Target, a DinB-like domain-containing protein from Sphingobacteriaceae: MYQQTIERFCNQHKTIKNYIDDLPPEAIYRRLNPDKFSIHETIAYLTRYHHVFMNRLHMIIQDINPYFEVYKPDRDPEFRFTCAKSTGSLLHEMYRVRDELCGFLQAIPSEDFARIGIHEVLGRMTIDQWSEFFLLHESTQLFKIFKLAGSFWSMESVLHSNVIHLPLLSNYLDELAV

Starting minibinder, 65 residues: KKLTLEEAVKIFSKVLDDDDDELTDEDLKSMKIDDDESGFTFNDVLSEMRKKQEEEFIKHAFLKS

Structure prediction before any mutation:
């Protein structure tokens, strides 16, 4: 159980490059809807969320039942600075923080697994539940990136459908096999 | 008052999705989950949300084909 969560945690974010590596900069930076994030802004949001989650895990280990407000990028003064970095720089930063998160989660002493953080809306959550929620939040954002990337693809790109089905359907089929 | 699983899934979805419907401070106060009296677990909510997400992915893939 925990091993499968750690494996997803260490690999799920890598899907971003599968979606964006063949896109021109215009496709990455433009907002198709002016009220919604671009691909670049979604990556910046995910990069910030990695830092937020690392801090939350750190506090859960160090404090007694720490309390966390809902993360909102428009209330995060670091979000605008993060958006100013290049997409490549953000991916390198995200991957670095993700490696630290994977190491942190694998190194947690067994007595600390019962520790809780209190989410403003979702209530009391153990480290396992925080990690599963992080993965679910990330896959939501990955799906948004996938849809935005698809709006720029030609019919020729649709014929290379292996990009579309690999991460989410594979995870679903693997869980059914267990 | 006792939340249903479906209502809890909607709350989790709003927390996950920072899109059109921005959560206000008053929305956040009214949305708090009290699990003392619920008939479902946190894992029940996560499982349902993964199911919904997978369905949306499959639906989108079919519309593109």
């Amino acid at each position: 159980m925990y091993q499968q969560t750690i494996e997803r945690f260490c690999n799920q974010h890598k899907t971003i490059k599968n979606y964006i590596d063949d896109l021109p900069p215009e496709a990455i930076y433009r907002r198709l809807n002016p009220d919604k994030f671009s691909i670049h802004e979604t990556i910046a949001y995910l990069t910030r969320y990695h830092h937020v989650f690392m801090n939350r895990l750190h506090m859960i280990i160090q404090d007694i039942n720490p309390y966390f407000e809902v993360y909102k990028p428009d209330r995060d003064p670091e979000f605008r600075f993060t958006c100013a970095k290049s997409t490549g720089s953000l991916l390198h930063e995200m991957y670095r923080v993700r490696d630290e998160l994977c190491g942190f989660l694998q190194a947690i002493p067994s007595e600390d697994f019962a520790r809780i953080g209190i989410h403003e809306v979702l209530g009391r959550m153990t480290i396992d539940q925080w990690s599963e929620f992080f993965l679910l939040h990330e896959s939501t954002q990955l799906f948004k990136i996938f849809k935005l990337a698809g709006s720029f693809w030609s019919m020729e790109s649709v014929l290379h459908s292996n990009v579309i089905h690999l991460p989410l359907l594979s995870n679903y089929l693997d869980e059914l096999a267990v | 008052k006792k939340l249903t699983l479906e209502e809890a899934v909607k709350i989790f979805s709003k927390v996950l999705d920072d899109d059109d419907d921005e959560l206000t401070d008053e929305d956040l106060k009214s949305m708090k989950i009290d699990d003392d009296e619920s008939g479902f677990t946190f894992n029940d909510v996560l499982s349902e949300m993964r199911k919904k997400q997978e369905e949306e992915f499959i639906k989108h893939a079919f519309l593109k084909s």

The site runs from a target loop bearing V121 and L122 along a helix that presents F133, L136, S139, T140 and F143, with charged residues around the edges. Every structure and binding outcome here is computed, with no measurement behind it. Each mutant is compared with the working design, the best so far, and all replacements are in the binder.

## Position 61

What does A to G at position 61 do? Predicted affinity rises sharply, and this mutant becomes the working design. Alanine only grazes target I164, and glycine only grazes target F146. However, binder F62 now rests against target Y19, and binder R50 and Q53 against target L136. Glycine's flexibility in this loop may let nearby residues settle better.

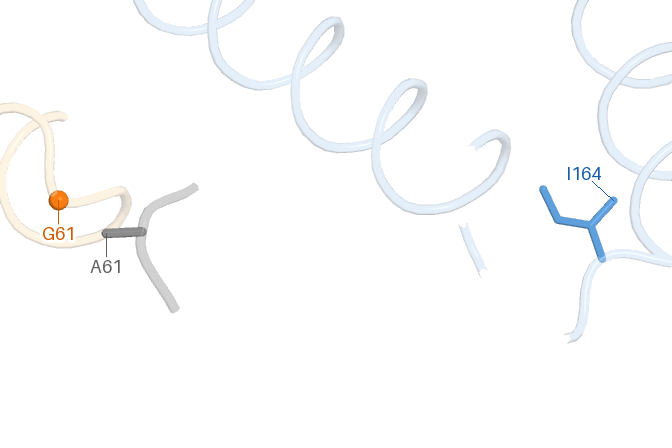
A to G at position 61 near target I164, with the old side chain gray, the new orange and target residues blue. Dashes in these pictures mark polar contacts in a single prediction; the discussion ignores those that don't recur across predictions.

## Position 60

Does H to N at position 60 matter? Predicted affinity is essentially unchanged, so histidine stays. Both residues lie against target F143 from the third helix, suggesting that this contact needs no ring.

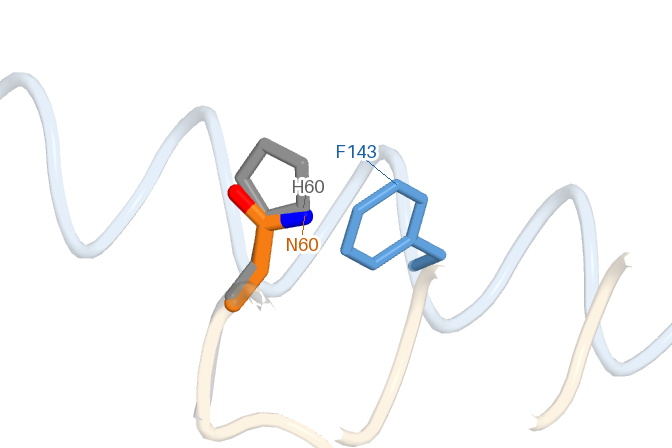
H to N at position 60, beside target F143.

## Position 12

How does F to L at position 12 fare? It is predicted to strengthen binding and is kept. In the working design, this first-helix phenylalanine touches target L122, whereas leucine reaches both L122 and F133. The smaller, branched side chain may fit this hydrophobic patch better.

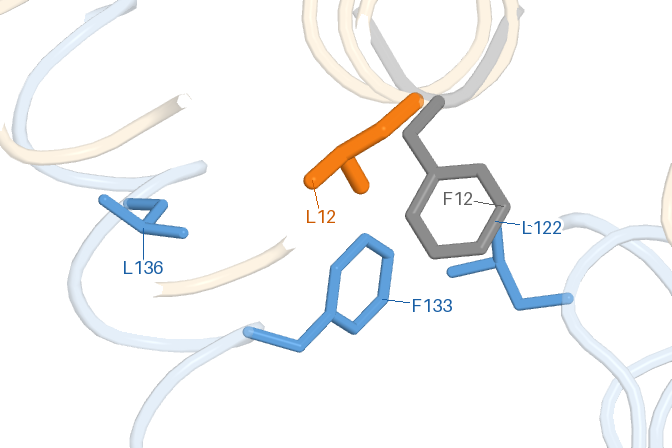
F to L at position 12, with target L122, F133 and L136.

## Position 42

What follows from F to M at position 42? The replacement is predicted to be harmless but offers no gain, so it is not kept. Either side chain covers target L122, M125 and Q129 from the third helix. A flexible nonpolar chain can apparently stand in for the ring.

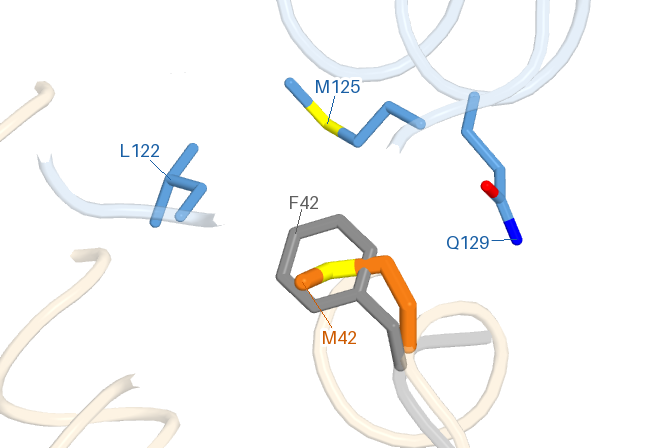
F to M at position 42, with target L122, M125 and Q129.

## Positions 12 and 53

What about L to E at position 12 with Q to R at position 53? Predicted affinity falls steeply, and the mutant is dropped. The binder can no longer be placed reliably. Glutamate would bring charge to target L122 and F133, while arginine could disrupt glutamine's hydrogen bonds to target T140 and the L136 backbone. Either could be responsible.

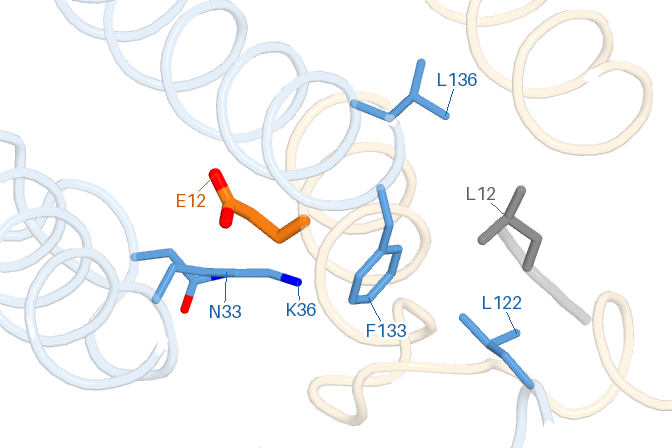
L to E at position 12, laid onto the earlier design's pose, with target L122, F133 and L136.

## Positions 42 and 56

How do F to D at position 42 and E to P at position 56 fare together? The calculation strongly disfavors the pair, which is discarded. No dependable bound arrangement emerges. Aspartate would put charge against target L122 and M125, and proline could distort the third helix where glutamate meets target F143, but these effects are not separated.

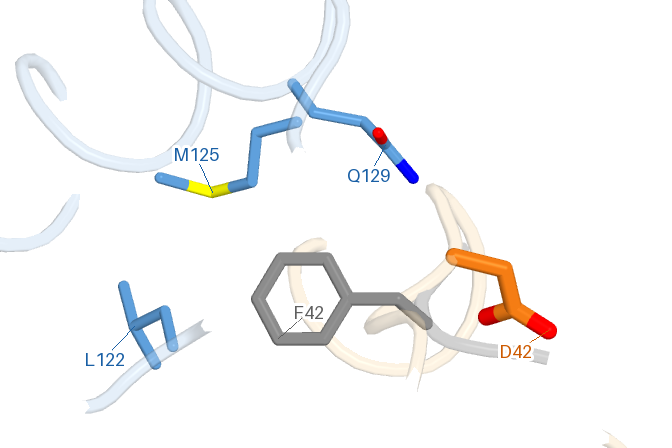
F to D at position 42, with target L122, M125 and Q129.

## Positions 22 and 43

What comes of E to D at position 22 plus N to Q at position 43? Predicted affinity holds about level, and neither is kept. Neither acid at position 22 has a lasting target contact. Glutamine retains asparagine's hydrogen bond to target Q129 and adds one to E132, but binder L23 and L28 lose their packing against target V121, possibly offsetting it.

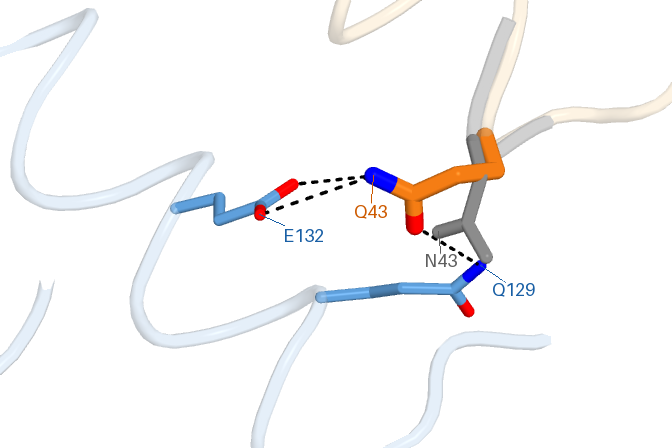
N to Q at position 43, with target Q129 and E132.

## Positions 17, 18 and 42

What happens with D to G at position 17, D to F at position 18 and F to M at position 42? Predicted affinity increases, and all three enter the working design. Position 17 trades a salt bridge with target K144 for a backbone hydrogen bond to it. Its loop neighbor at position 18 leaves target Y45 to lie against T140 and F143, a plausible home for an aromatic ring. Methionine keeps phenylalanine's partners and is neutral alone, so the loop replacements are the likelier source of the gain.

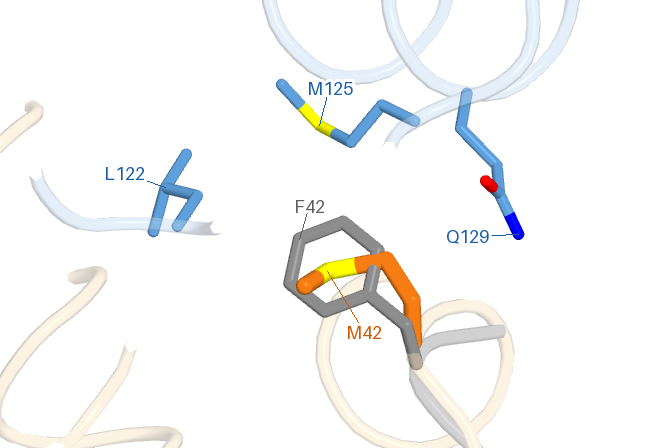
F to M at position 42, beside target L122, M125 and Q129.

## Positions 28 and 57

What do L to I at position 28 and F to Y at position 57 do? Together they are predicted to be helpful, and both carry forward. In the second helix, leucine only brushes target E120 and V121, while isoleucine sits against both and V70. Tyrosine preserves the ring's contacts with target S139 and F143, adding hydrogen bonds to S139 and to the backbone of S139 and T140. Closer packing, the new hydroxyl or both may contribute.

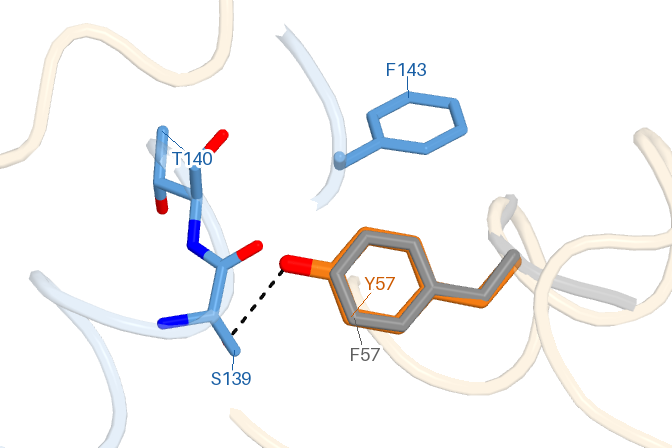
F to Y at position 57, with target S139, T140 and F143.

## Positions 46 and 53

How does L to M at position 46 combine with Q to R at position 53? The pair is predicted to weaken binding greatly and is set aside. Methionine keeps target F133 but exchanges Q129 and E132 for L136. Arginine loses glutamine's hydrogen bonds to target L136, S139 and T140 and merely skims F143. That loss is a plausible cause, though position 46 may share the blame.

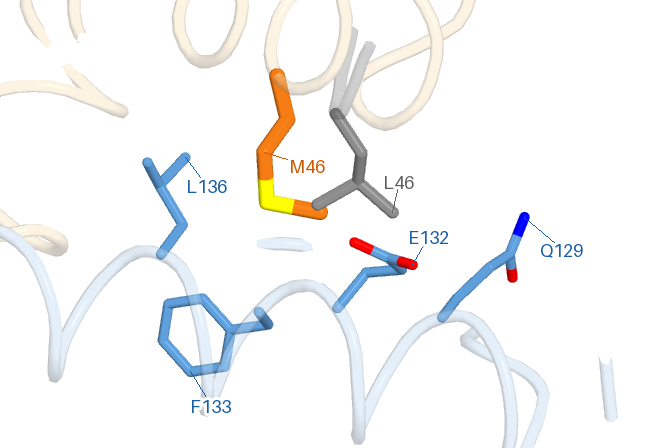
L to M at position 46, with target Q129, E132, F133 and L136.

## Position 53

What does Q to L at position 53 do alone? Predicted affinity decreases sharply, so glutamine stays. Leucine's side chain cannot hydrogen-bond and hardly reaches target L136 and T140. The binder shifts, and its L12 leaves target L122 and F133. Glutamine's amide seems to hold the binder in register, a role that the longer, charged arginine also appears unable to fill.

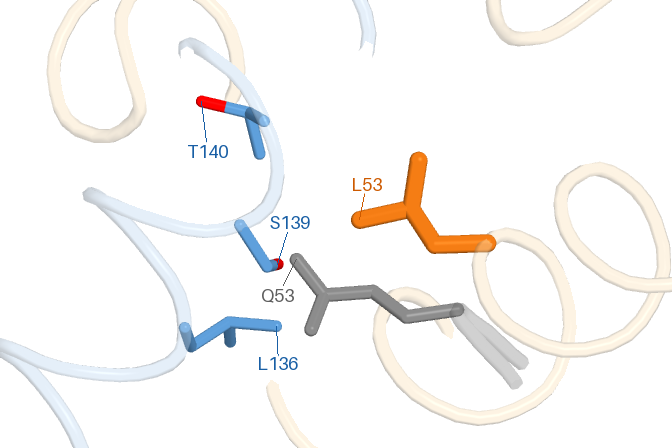
Q to L at position 53, with target L136, S139 and T140.

## Positions 16 and 31

What is the effect of L to F at position 16 with M to I at position 31? This mutant is heavily disfavored by the calculation and is not kept. Phenylalanine retains target F133, L136 and H137, adding T140 and a backbone hydrogen bond to Q141. Position 31 makes only glancing contact either way. Hydrogen bonds from binder K32 to target E120 and binder Q53 to target S139 disappear, but the contacts do not clearly explain so large a drop.

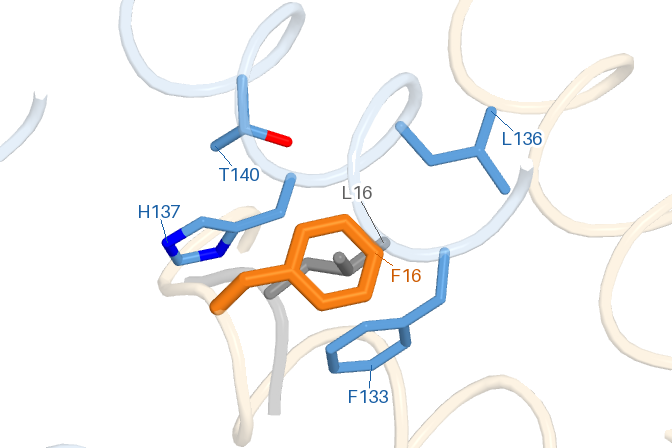
L to F at position 16, with target F133, L136, H137 and T140.

## Positions 23, 42 and 57

Where do L to Y at position 23, M to T at position 42 and Y to W at position 57 lead? Predicted affinity falls, and the working design stands. Position 23 loosens its hold on target V70 and K72, and the shorter threonine misses target L122. Tryptophan still hydrogen-bonds to target S139 but lacks tyrosine's bonds to the target backbone. Any of these losses could matter.

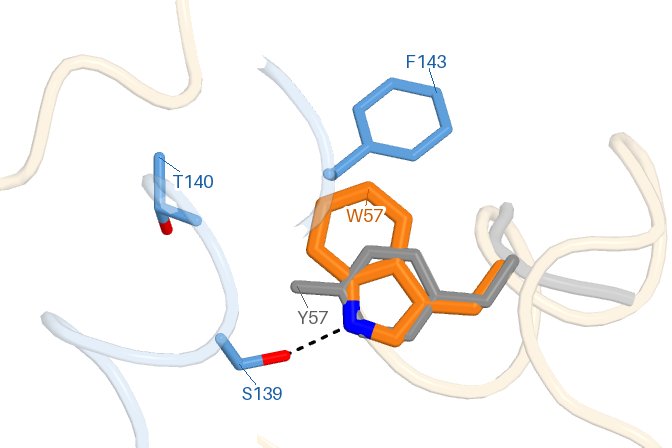
Y to W at position 57, with target S139, T140 and F143.

## Position 50

How does R to N at position 50 turn out? It is predicted to be very harmful, and arginine remains. Despite the like charge, arginine lies against target R8 as well as L136. With asparagine, the binder's placement becomes uncertain. The long side chain's packing may outweigh any repulsion, and asparagine may also suit the helix less well.

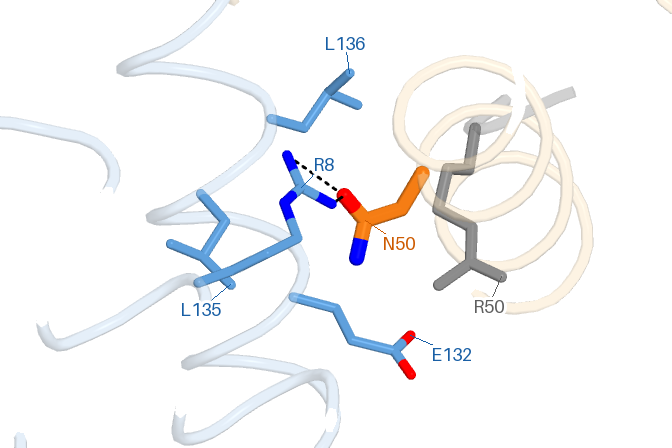
R to N at position 50, with target R8, E132, L135 and L136.

## Position 42 again

What about M to H at position 42? Predicted affinity decreases greatly, so methionine is retained. Histidine makes a hydrogen bond to the backbone of target L122 but gives up packing against L122, M125 and Q129. Since phenylalanine and methionine perform alike, this patch appears to prefer a large nonpolar side chain.

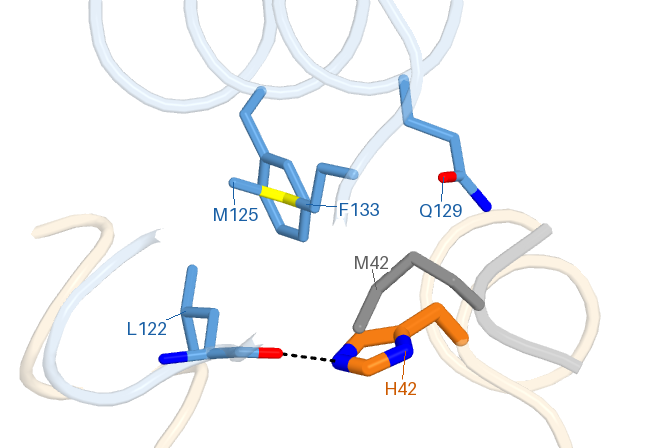
M to H at position 42, with target L122, M125, Q129 and F133.

## Position 25

What does D to W at position 25 change? It is predicted to weaken binding and is left out. Aspartate forms salt bridges with target K72 and R75. Tryptophan instead lies on target V70 and V121, while binder L23 and I28 lose contact with V70. The bulky ring seems to sacrifice charge pairing only to displace existing packing.

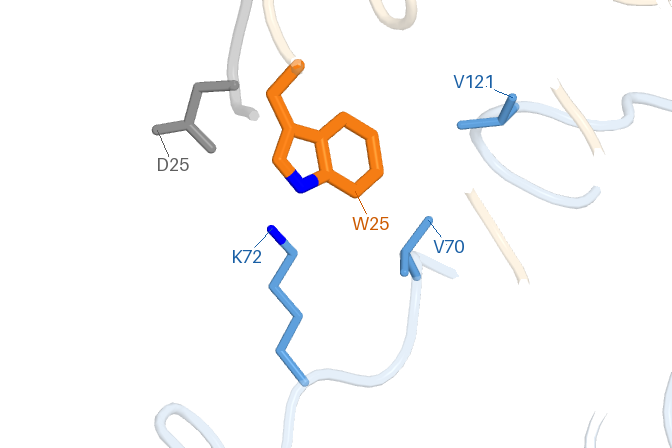
D to W at position 25, with the old binder laid onto the new pose, near target V70, K72 and V121.

## Position 15

Does V to L at position 15 make a difference? Predicted affinity stays about the same, and valine remains. Leucine keeps target V121, L122 and F133 and adds V70 and H119, but binder L23 loses target V70. The extra reach may largely redistribute packing.

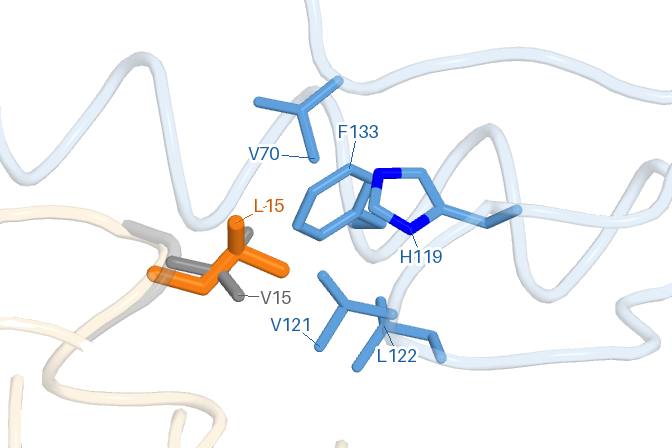
V to L at position 15, with target V70, H119, V121, L122 and F133.

## Position 49

What results from M to Q at position 49? Predicted affinity falls a long way, and the replacement is rejected. Methionine rests on target L136, whereas the mutant yields no trustworthy complex. The side chains are similar in size, so placing a polar amide against leucine is the likely problem.

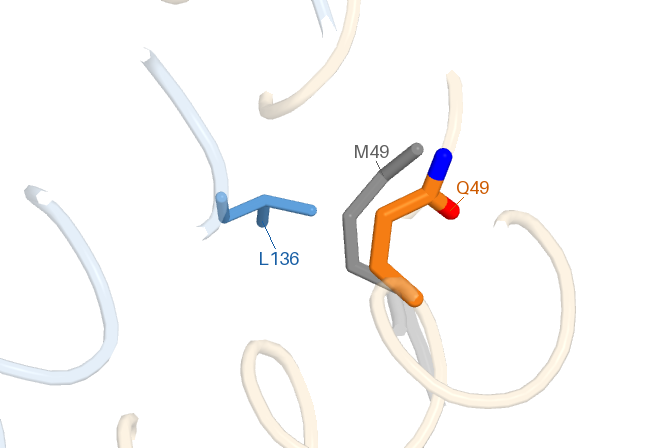
M to Q at position 49, beside target L136.

## What the target wants

The best design overall has far higher predicted affinity than the start and a confidently modelled interface. Its new residues are L12, G17, F18, I28, M42, Y57 and G61.

Its sequence: KKLTLEEAVKILSKVLGFDDDELTDEDIKSMKIDDDESGFTMNDVLSEMRKKQEEEYIKHGFLKS

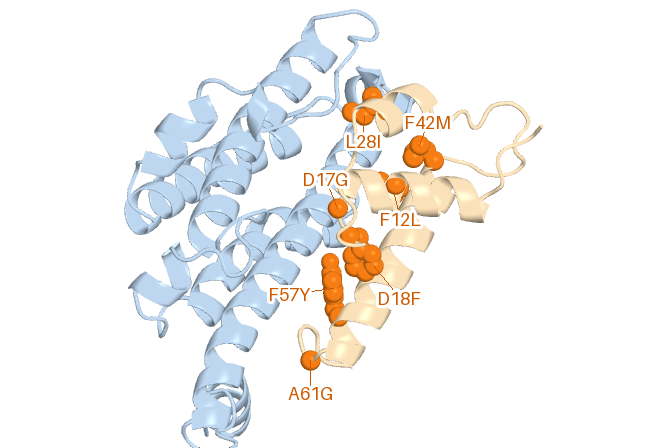
The whole final complex, with the target pale blue, the binder pale orange and side chains that differ from the start as orange spheres.

The predictions favor nonpolar cover over target V121, L122, M125, F133 and L136. On the binder, that means leucine at position 12, valine or leucine at 15, methionine or phenylalanine at 42, and methionine at 49. Binder L16 and L46 also line this surface, though neither is tested alone.

They also favor specific polar residues: binder Q53 hydrogen-bonding to target S139, T140 and the L136 backbone, binder D25 pairing with target K72 and R75, and the long binder R50 lying against target L136. Glycine is strongly favored at position 61, beside binder F62, which meets target Y19, L142, F143 and F146. Binder G17 with F18, and I28 with Y57, are supported only in combination.

The predictions argue against polar replacements at positions 42 and 49, losing the amide at 53, shortening 50 to asparagine, or trading the salt bridges at 25 for bulk. Added contacts alone do not ensure higher predicted affinity, especially when they cost existing ones.